User: The target is a bacterial DUF4265 domain-containing protein.

Target sequence: MQPPKGFRLMGQTVKVYFRLVQDEDGYPPVAVESVWAQPTTRASEFVLDNLPFFAREATLGDTVLVREEDGHLWFEQVVHRSRNSLVRVVFFDRACVERVNNQLVALGCSTEYIKAHNLLAASIPENVNLRDVQDYLQAEASEGAIDYEEPILRQ

Starting minibinder: QSLSSSFALQQKFMNKYDIFEIEDDEELLARLEEMKREVEEAGDSRLDGLLNYLDRQIEETRERLQ

Backbone model:
């Protein structure tokens, strides 16, 4: 459970919850994912403030519409798309996590790593050339210690 | 998505076997061989990248054990 972010005043972060549809193979491994978000001047709209590891509908910087149900703010739809792309890396070999993270950061990405799932999520902002990131990840995948996906491309 | 991508299916296997916390090479080899058996039994080309990695890791682990 994430620690509290303080009080429910304007400007405080909240969690937006995504219902995840699990496929026949049981992927993703969880049915619900939460993502931190910042309030906007519109009561039911929030700007995502970190990276989803499993959700495919929205990413960092998107403004999302939510609906409150059972004490949670549930994702309904994206109302404004940021220019950030989202990629994810699965590691077969944990020895390369630091190298991959550092290179993605050096290219200009923001990254988050979740050890429990061997996943790194990276946001690729508008000013970072998507092709450079793709070329790097393809080179690492060809070495055989990772695979990657591109759930959201905004360039 | 009704079927997992290669990424998703391979991530699922990596989570299930949790090989990164195994420090003993004999235990690691046994776990890698168990994982490889399940990957081979699936017979699914979406797992080809993982299977290739497992083959290399099994060989390297055997070499460390002599």

All structures and binding changes here are computational predictions, not experimental observations.

The first round edits the binder with N15G and Y53F. What happens?

Model: The pair is expected to reduce affinity, so the starting design remains the template. In the binder's first helix, G15 loses the hydrogen bond to target H117. In the third, F53 still rests against target F92 and D93 but lacks the hydroxyl that bonds to the F92 backbone. Either loss could be responsible.

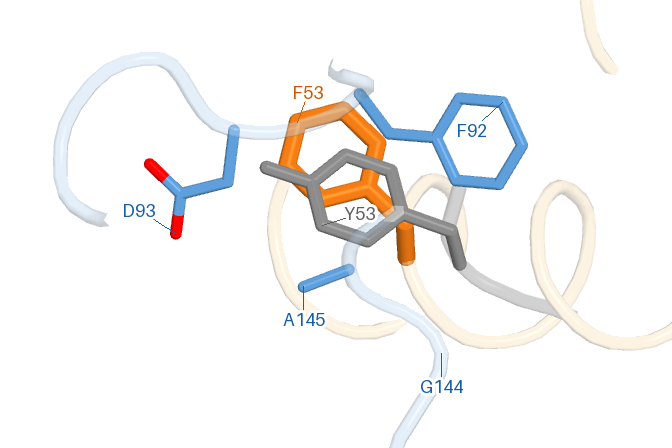
Y53F near target F92 and D93, with the old side chain gray, the new one orange and target residues blue, as in the other close-ups. Dashes in these pictures mark polar contacts in a single prediction; the text follows the consensus of the predictions, so the two can differ.

User: What about Q11M with K12M?

Model: This is a better predicted binder and becomes the template. Both first-helix residues give up hydrogen bonds to the target backbone. M11 keeps target Y27, V90 and L119 and adds P29 and F54, while M12 moves from D25 to G26, Y27 and P29. Nonpolar side chains seem to suit this largely hydrophobic patch, though the credit cannot be divided.

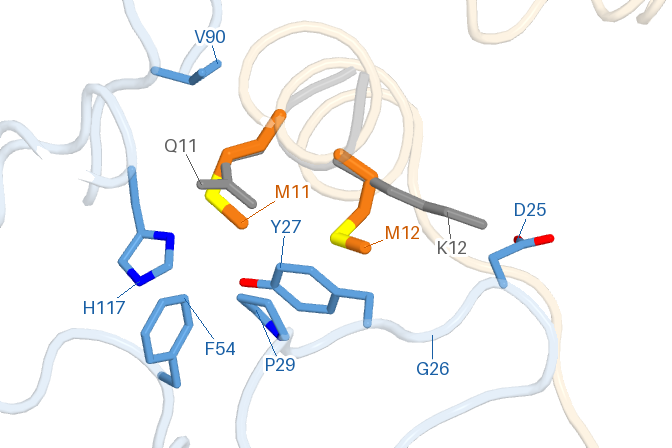
Q11M and K12M among target D25, Y27, P29, F54 and V90.

User: How does M14F fare?

Model: It brings a large predicted loss, and the template stays. F14, in the first helix, touches target F92 as methionine does, but binder L50 loses its contact with that ring. The rigid phenylalanine may crowd a spot that flexible methionine can share.

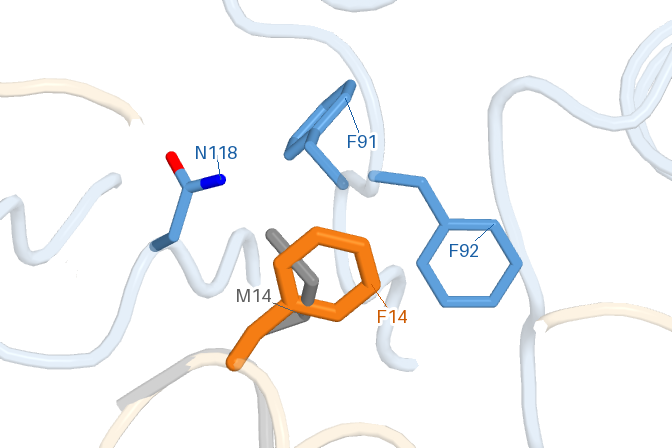
M14F beside target F91, F92 and N118.

User: And S2D with R46K?

Model: Predicted affinity is essentially unchanged, and neither edit is kept. S2, in the binder's opening loop, only grazes target D23 and E24, and D2 makes no lasting contact. Third-helix position 46 holds no steady contact as arginine or lysine, so little seems at stake.

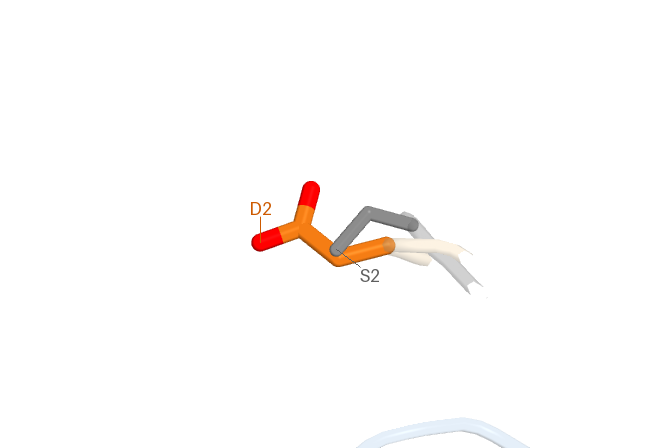
S2D, with no target residue close enough to draw.

User: What do F7H and M12H do?

Model: They are expected to reduce affinity sharply and are dropped. The binder can no longer be placed reliably. In the template, first-helix F7 nestles against target strand residues R88, V89, V90, L119, D147, Y148 and E149, while M12 covers G26, Y27 and P29. Polar histidine plausibly fits these spots badly, but neither edit is isolated.

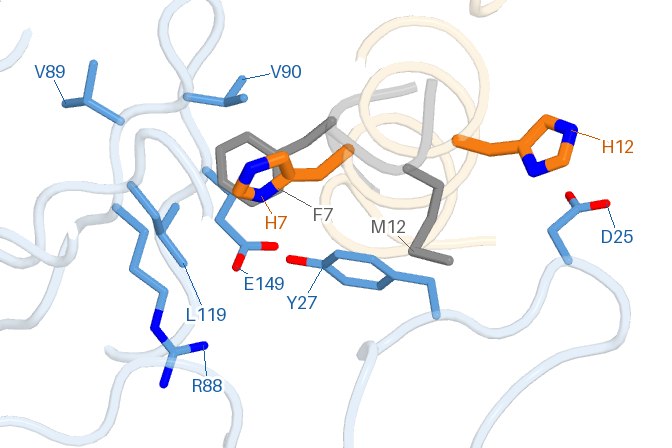
F7H and M12H with target Y27, R88, V90, L119 and E149.

User: What about M12F alone?

Model: That is a much poorer predicted binder, so M12 stays. F12 leaves target G26, Y27 and P29 and merely brushes D25, and binder R56 loses a hydrogen bond to the target E143 backbone. Hydrophobicity alone seems insufficient here; methionine's slender, flexible shape probably matters.

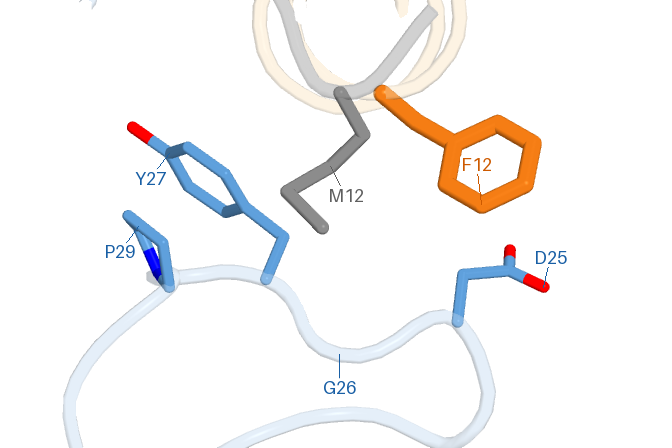
M12F near target D25, G26, Y27 and P29.

User: Next come N15D and F20V.

Model: Together they give a predicted gain and form the new template. D15 keeps the hydrogen bond to target H117, which a carboxylate can accept well. In the loop after the first helix, V20 retains target R94 but releases F92, D93 and N118. Binder E21 gains a salt bridge to target K115, and S2 a backbone hydrogen bond to target E24. These might offset the lost packing, but the responsible edit is unclear.

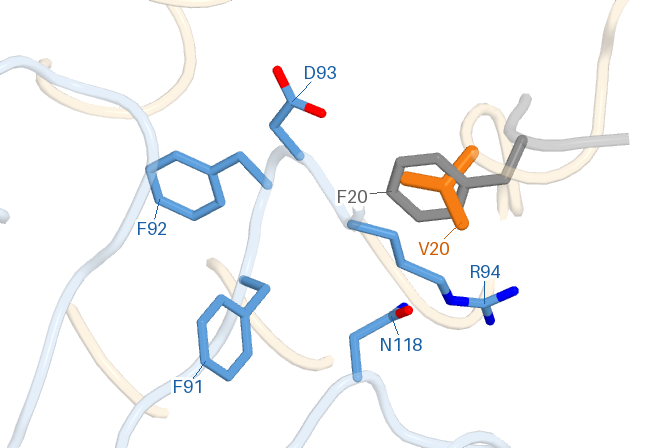
F20V beside target F92, D93, R94 and N118.

User: How does L50F turn out?

Model: A steep loss is predicted, and the edit is discarded. L50 reaches from the third helix to target F92; with phenylalanine there, no trustworthy bound arrangement emerges. As at position 14, an added ring may be too bulky, though there are no new contacts to confirm that.

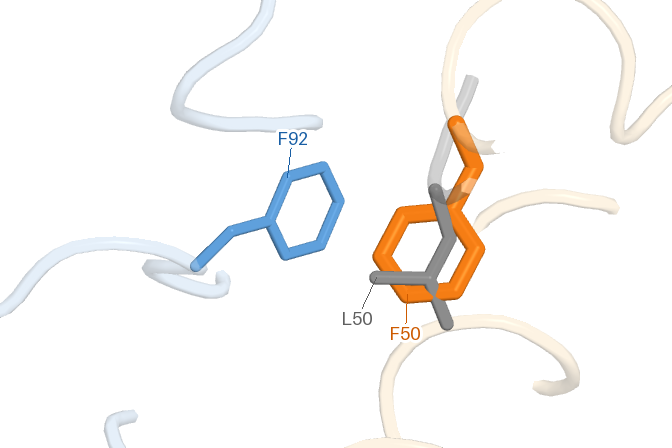
L50F next to target F92.

User: And V20N?

Model: It is expected to enhance affinity, and it joins the template. N20 keeps valine's contact with target R94 and adds hydrogen bonds to the backbone of F92 and R94. An amide can both donate and accept such bonds, which likely suits this stretch of exposed backbone better than a hydrocarbon does.

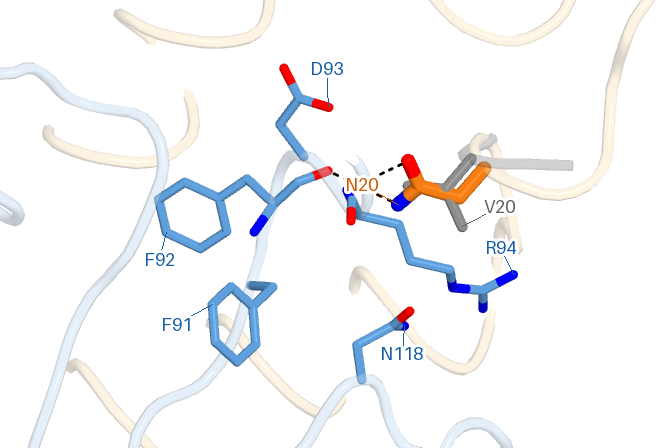
V20N alongside target F92, D93 and R94.

User: What does S4K do?

Model: It makes a far poorer predicted binder and is not retained. S4, in the opening loop, hydrogen bonds to target D23 and D25. K4 forms salt bridges with both and touches Y27, but the binder adopts a different pose. The charges match, yet the long side chain may not fit the original arrangement.

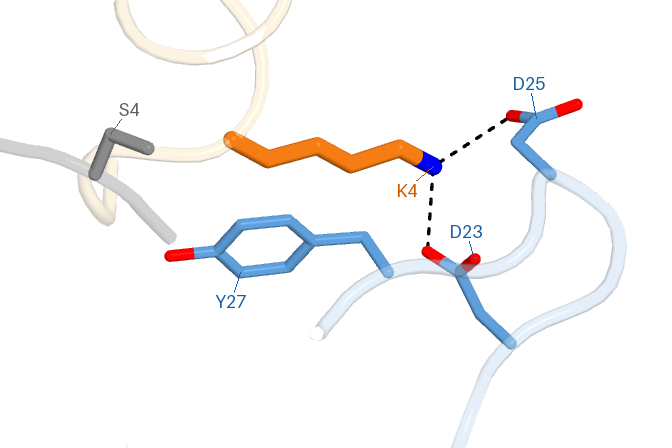
S4K near target D23, D25 and Y27, with the old binder laid onto the new pose.

User: What about S5P?

Model: Affinity is predicted to fall, so the template is unchanged. S5 only skims target E149, and P5 has no persistent contact. Neighboring binder S4, however, loses its hydrogen bonds to target D23 and D25. Proline restricts the backbone and may bend this loop unfavorably.

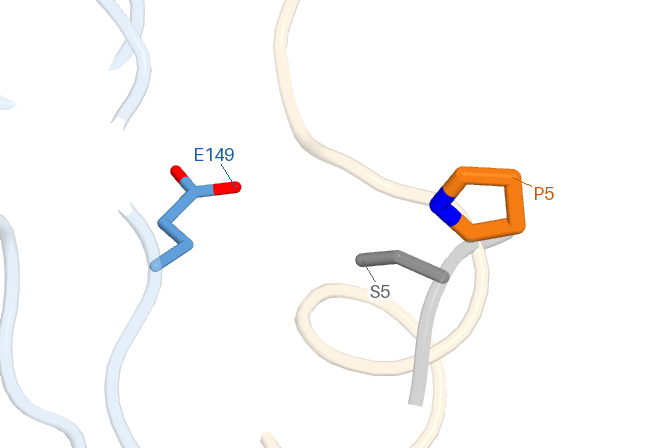
S5P near target E149.

User: And D15E?

Model: The prediction is about level, and D15 stays. E15 touches and hydrogen bonds to target H117 just as aspartate does, suggesting that either length of acidic side chain can serve.

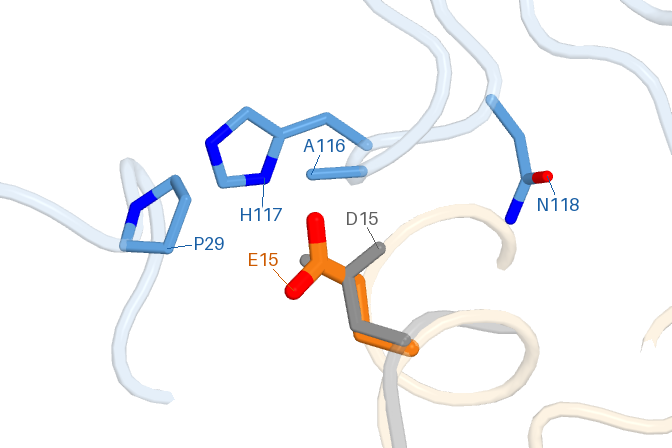
D15E beside target A116, H117 and N118.

User: How do N20D and R56Y fare?

Model: The result is a large predicted loss, and both are left behind. D20 loses the bonds to the target F92 and R94 backbone, while third-helix Y56 loses arginine's bond to the target G144 backbone. The pose shifts, taking binder S4 away from target D25. Aspartate cannot donate hydrogen bonds as asparagine does, which may contribute, but R56Y could also be responsible.

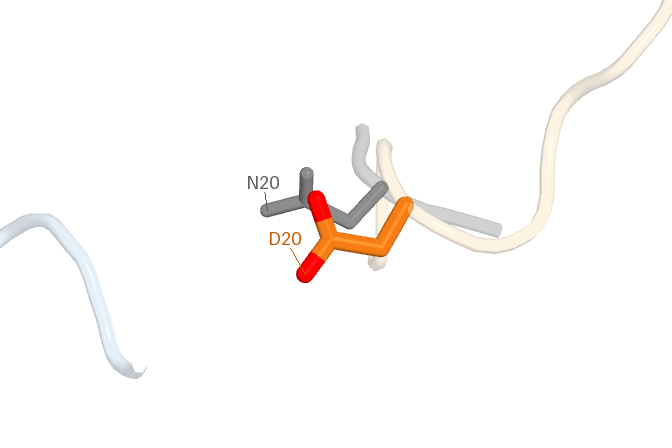
N20D, with the old binder laid onto the new pose and no target residue close enough to draw.

User: What happens with L3V and A8K?

Model: No real change in affinity is expected, so the template stands. In the opening loop, V3 loses leucine's faint contact with target D23 and D25. First-helix K8 keeps alanine's contact with target Y27 and forms salt bridges to those aspartates, while binder S4 loses its hydrogen bonds to them. One set of polar contacts may simply replace another.

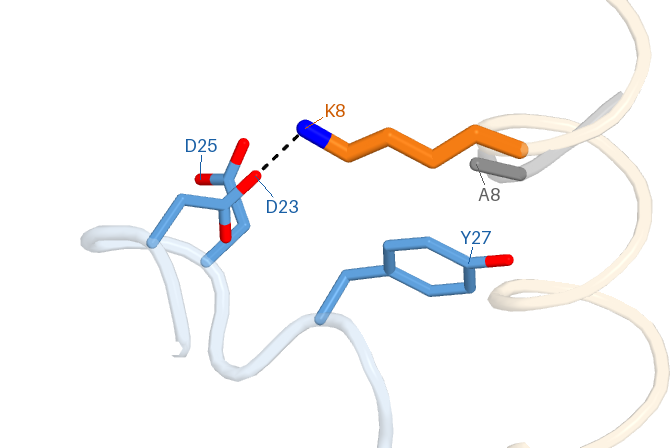
A8K with target D23, D25 and Y27.

User: And M11V?

Model: Valine gives a better predicted binder, which becomes the template. V11 keeps target Y27, V90 and L119 while giving up P29 and F54. Binder Q10 now lies against target D147, and S2 hydrogen bonds to target D25. A compact hydrophobic residue may let the helix seat better, although the contacts do not fully explain the gain.

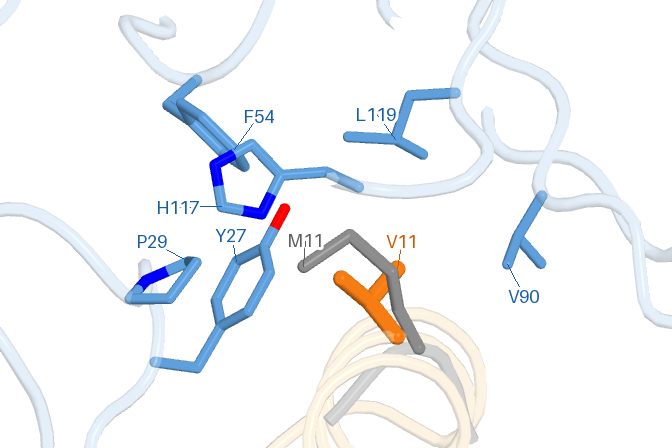
M11V among target Y27, P29, F54, V90 and L119.

User: What about V11A with N20H?

Model: This pair is expected to reduce affinity and is not carried forward. A11 touches target Y27 and V90 but no longer reaches L119. H20 preserves the bonds to the target F92 and R94 backbone and adds one to N118. Alanine may be too small, though histidine's share in the result is unknown.

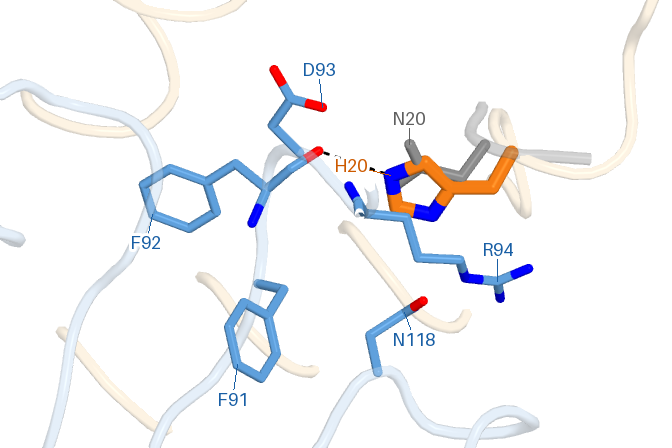
N20H near target F92, R94 and N118.

User: How about I19V and E21Q?

Model: Predicted affinity drops heavily, and the template is kept. The variant has no dependable position on the target. In the template's loop, I19 has only marginal contact with target F92, whereas E21 forms salt bridges with target R94 and K115. Removing that charge is a plausible cause, but I19V might also disturb the binder's own packing.

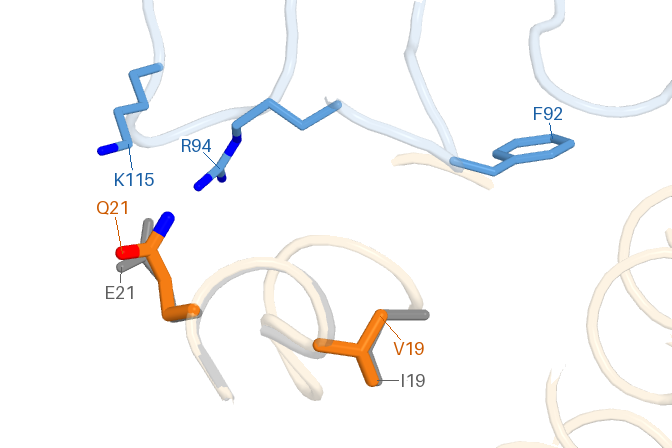
E21Q and I19V near target F92, R94 and K115, with the variant laid onto the earlier design's pose.

User: And S6F with M12L?

Model: They produce a predicted loss and are set aside. First-helix position 6 only grazes target D147, as serine or phenylalanine. L12 keeps target G26 and Y27 but trades P29 for D25, and binder S2 loses its bond to target D25. Branched leucine may lack methionine's reach, though S6F could contribute too.

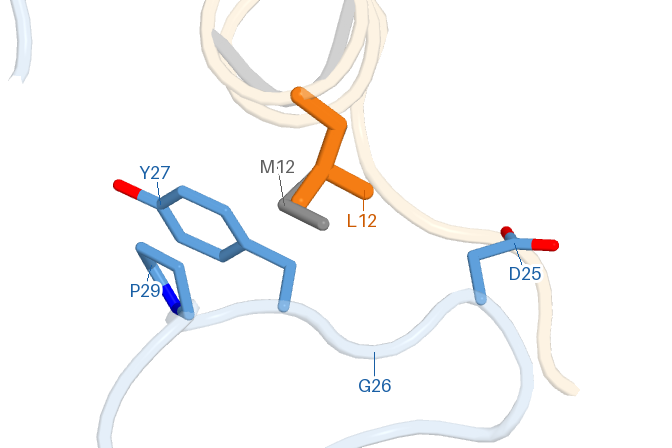
M12L beside target D25, G26, Y27 and P29.

User: Which design comes out best overall?

Model: The template made by M11V is best. It carries Q11V, K12M, N15D and F20N relative to the start and is a far better predicted binder, with a confidently modelled interface.

Final sequence: QSLSSSFALQVMFMDKYDINEIEDDEELLARLEEMKREVEEAGDSRLDGLLNYLDRQIEETRERLQ

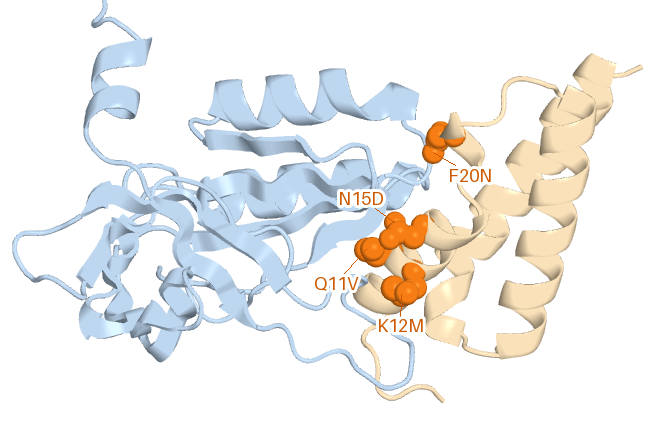
The final complex, with the target pale blue, the binder pale orange and side chains that differ from the start as orange spheres.

User: What does this target want from a binder?

Model: The predictions favor a hydrophobic first-helix face: F7 against the target strands around V90, compact V11 against target Y27, V90 and L119, and flexible M12 over target G26, Y27 and P29. Binder M14, L50 and Y53 gather around target F92, with Y53 also bonding to its backbone.

Around that core, they favor small, polar S4 near target D23 and D25, an acidic residue at binder position 15 for target H117, N20 for the target F92 and R94 backbone, and E21 for target R94 and K115. Support for F7, E21 and Y53 comes only from their contacts and from paired edits.

They argue against phenylalanine at binder positions 12, 14 and 50, lysine at 4 and proline at 5. Extra salt bridges to target D23 and D25 bring no predicted benefit in these rounds, suggesting that fit matters more than added charge there.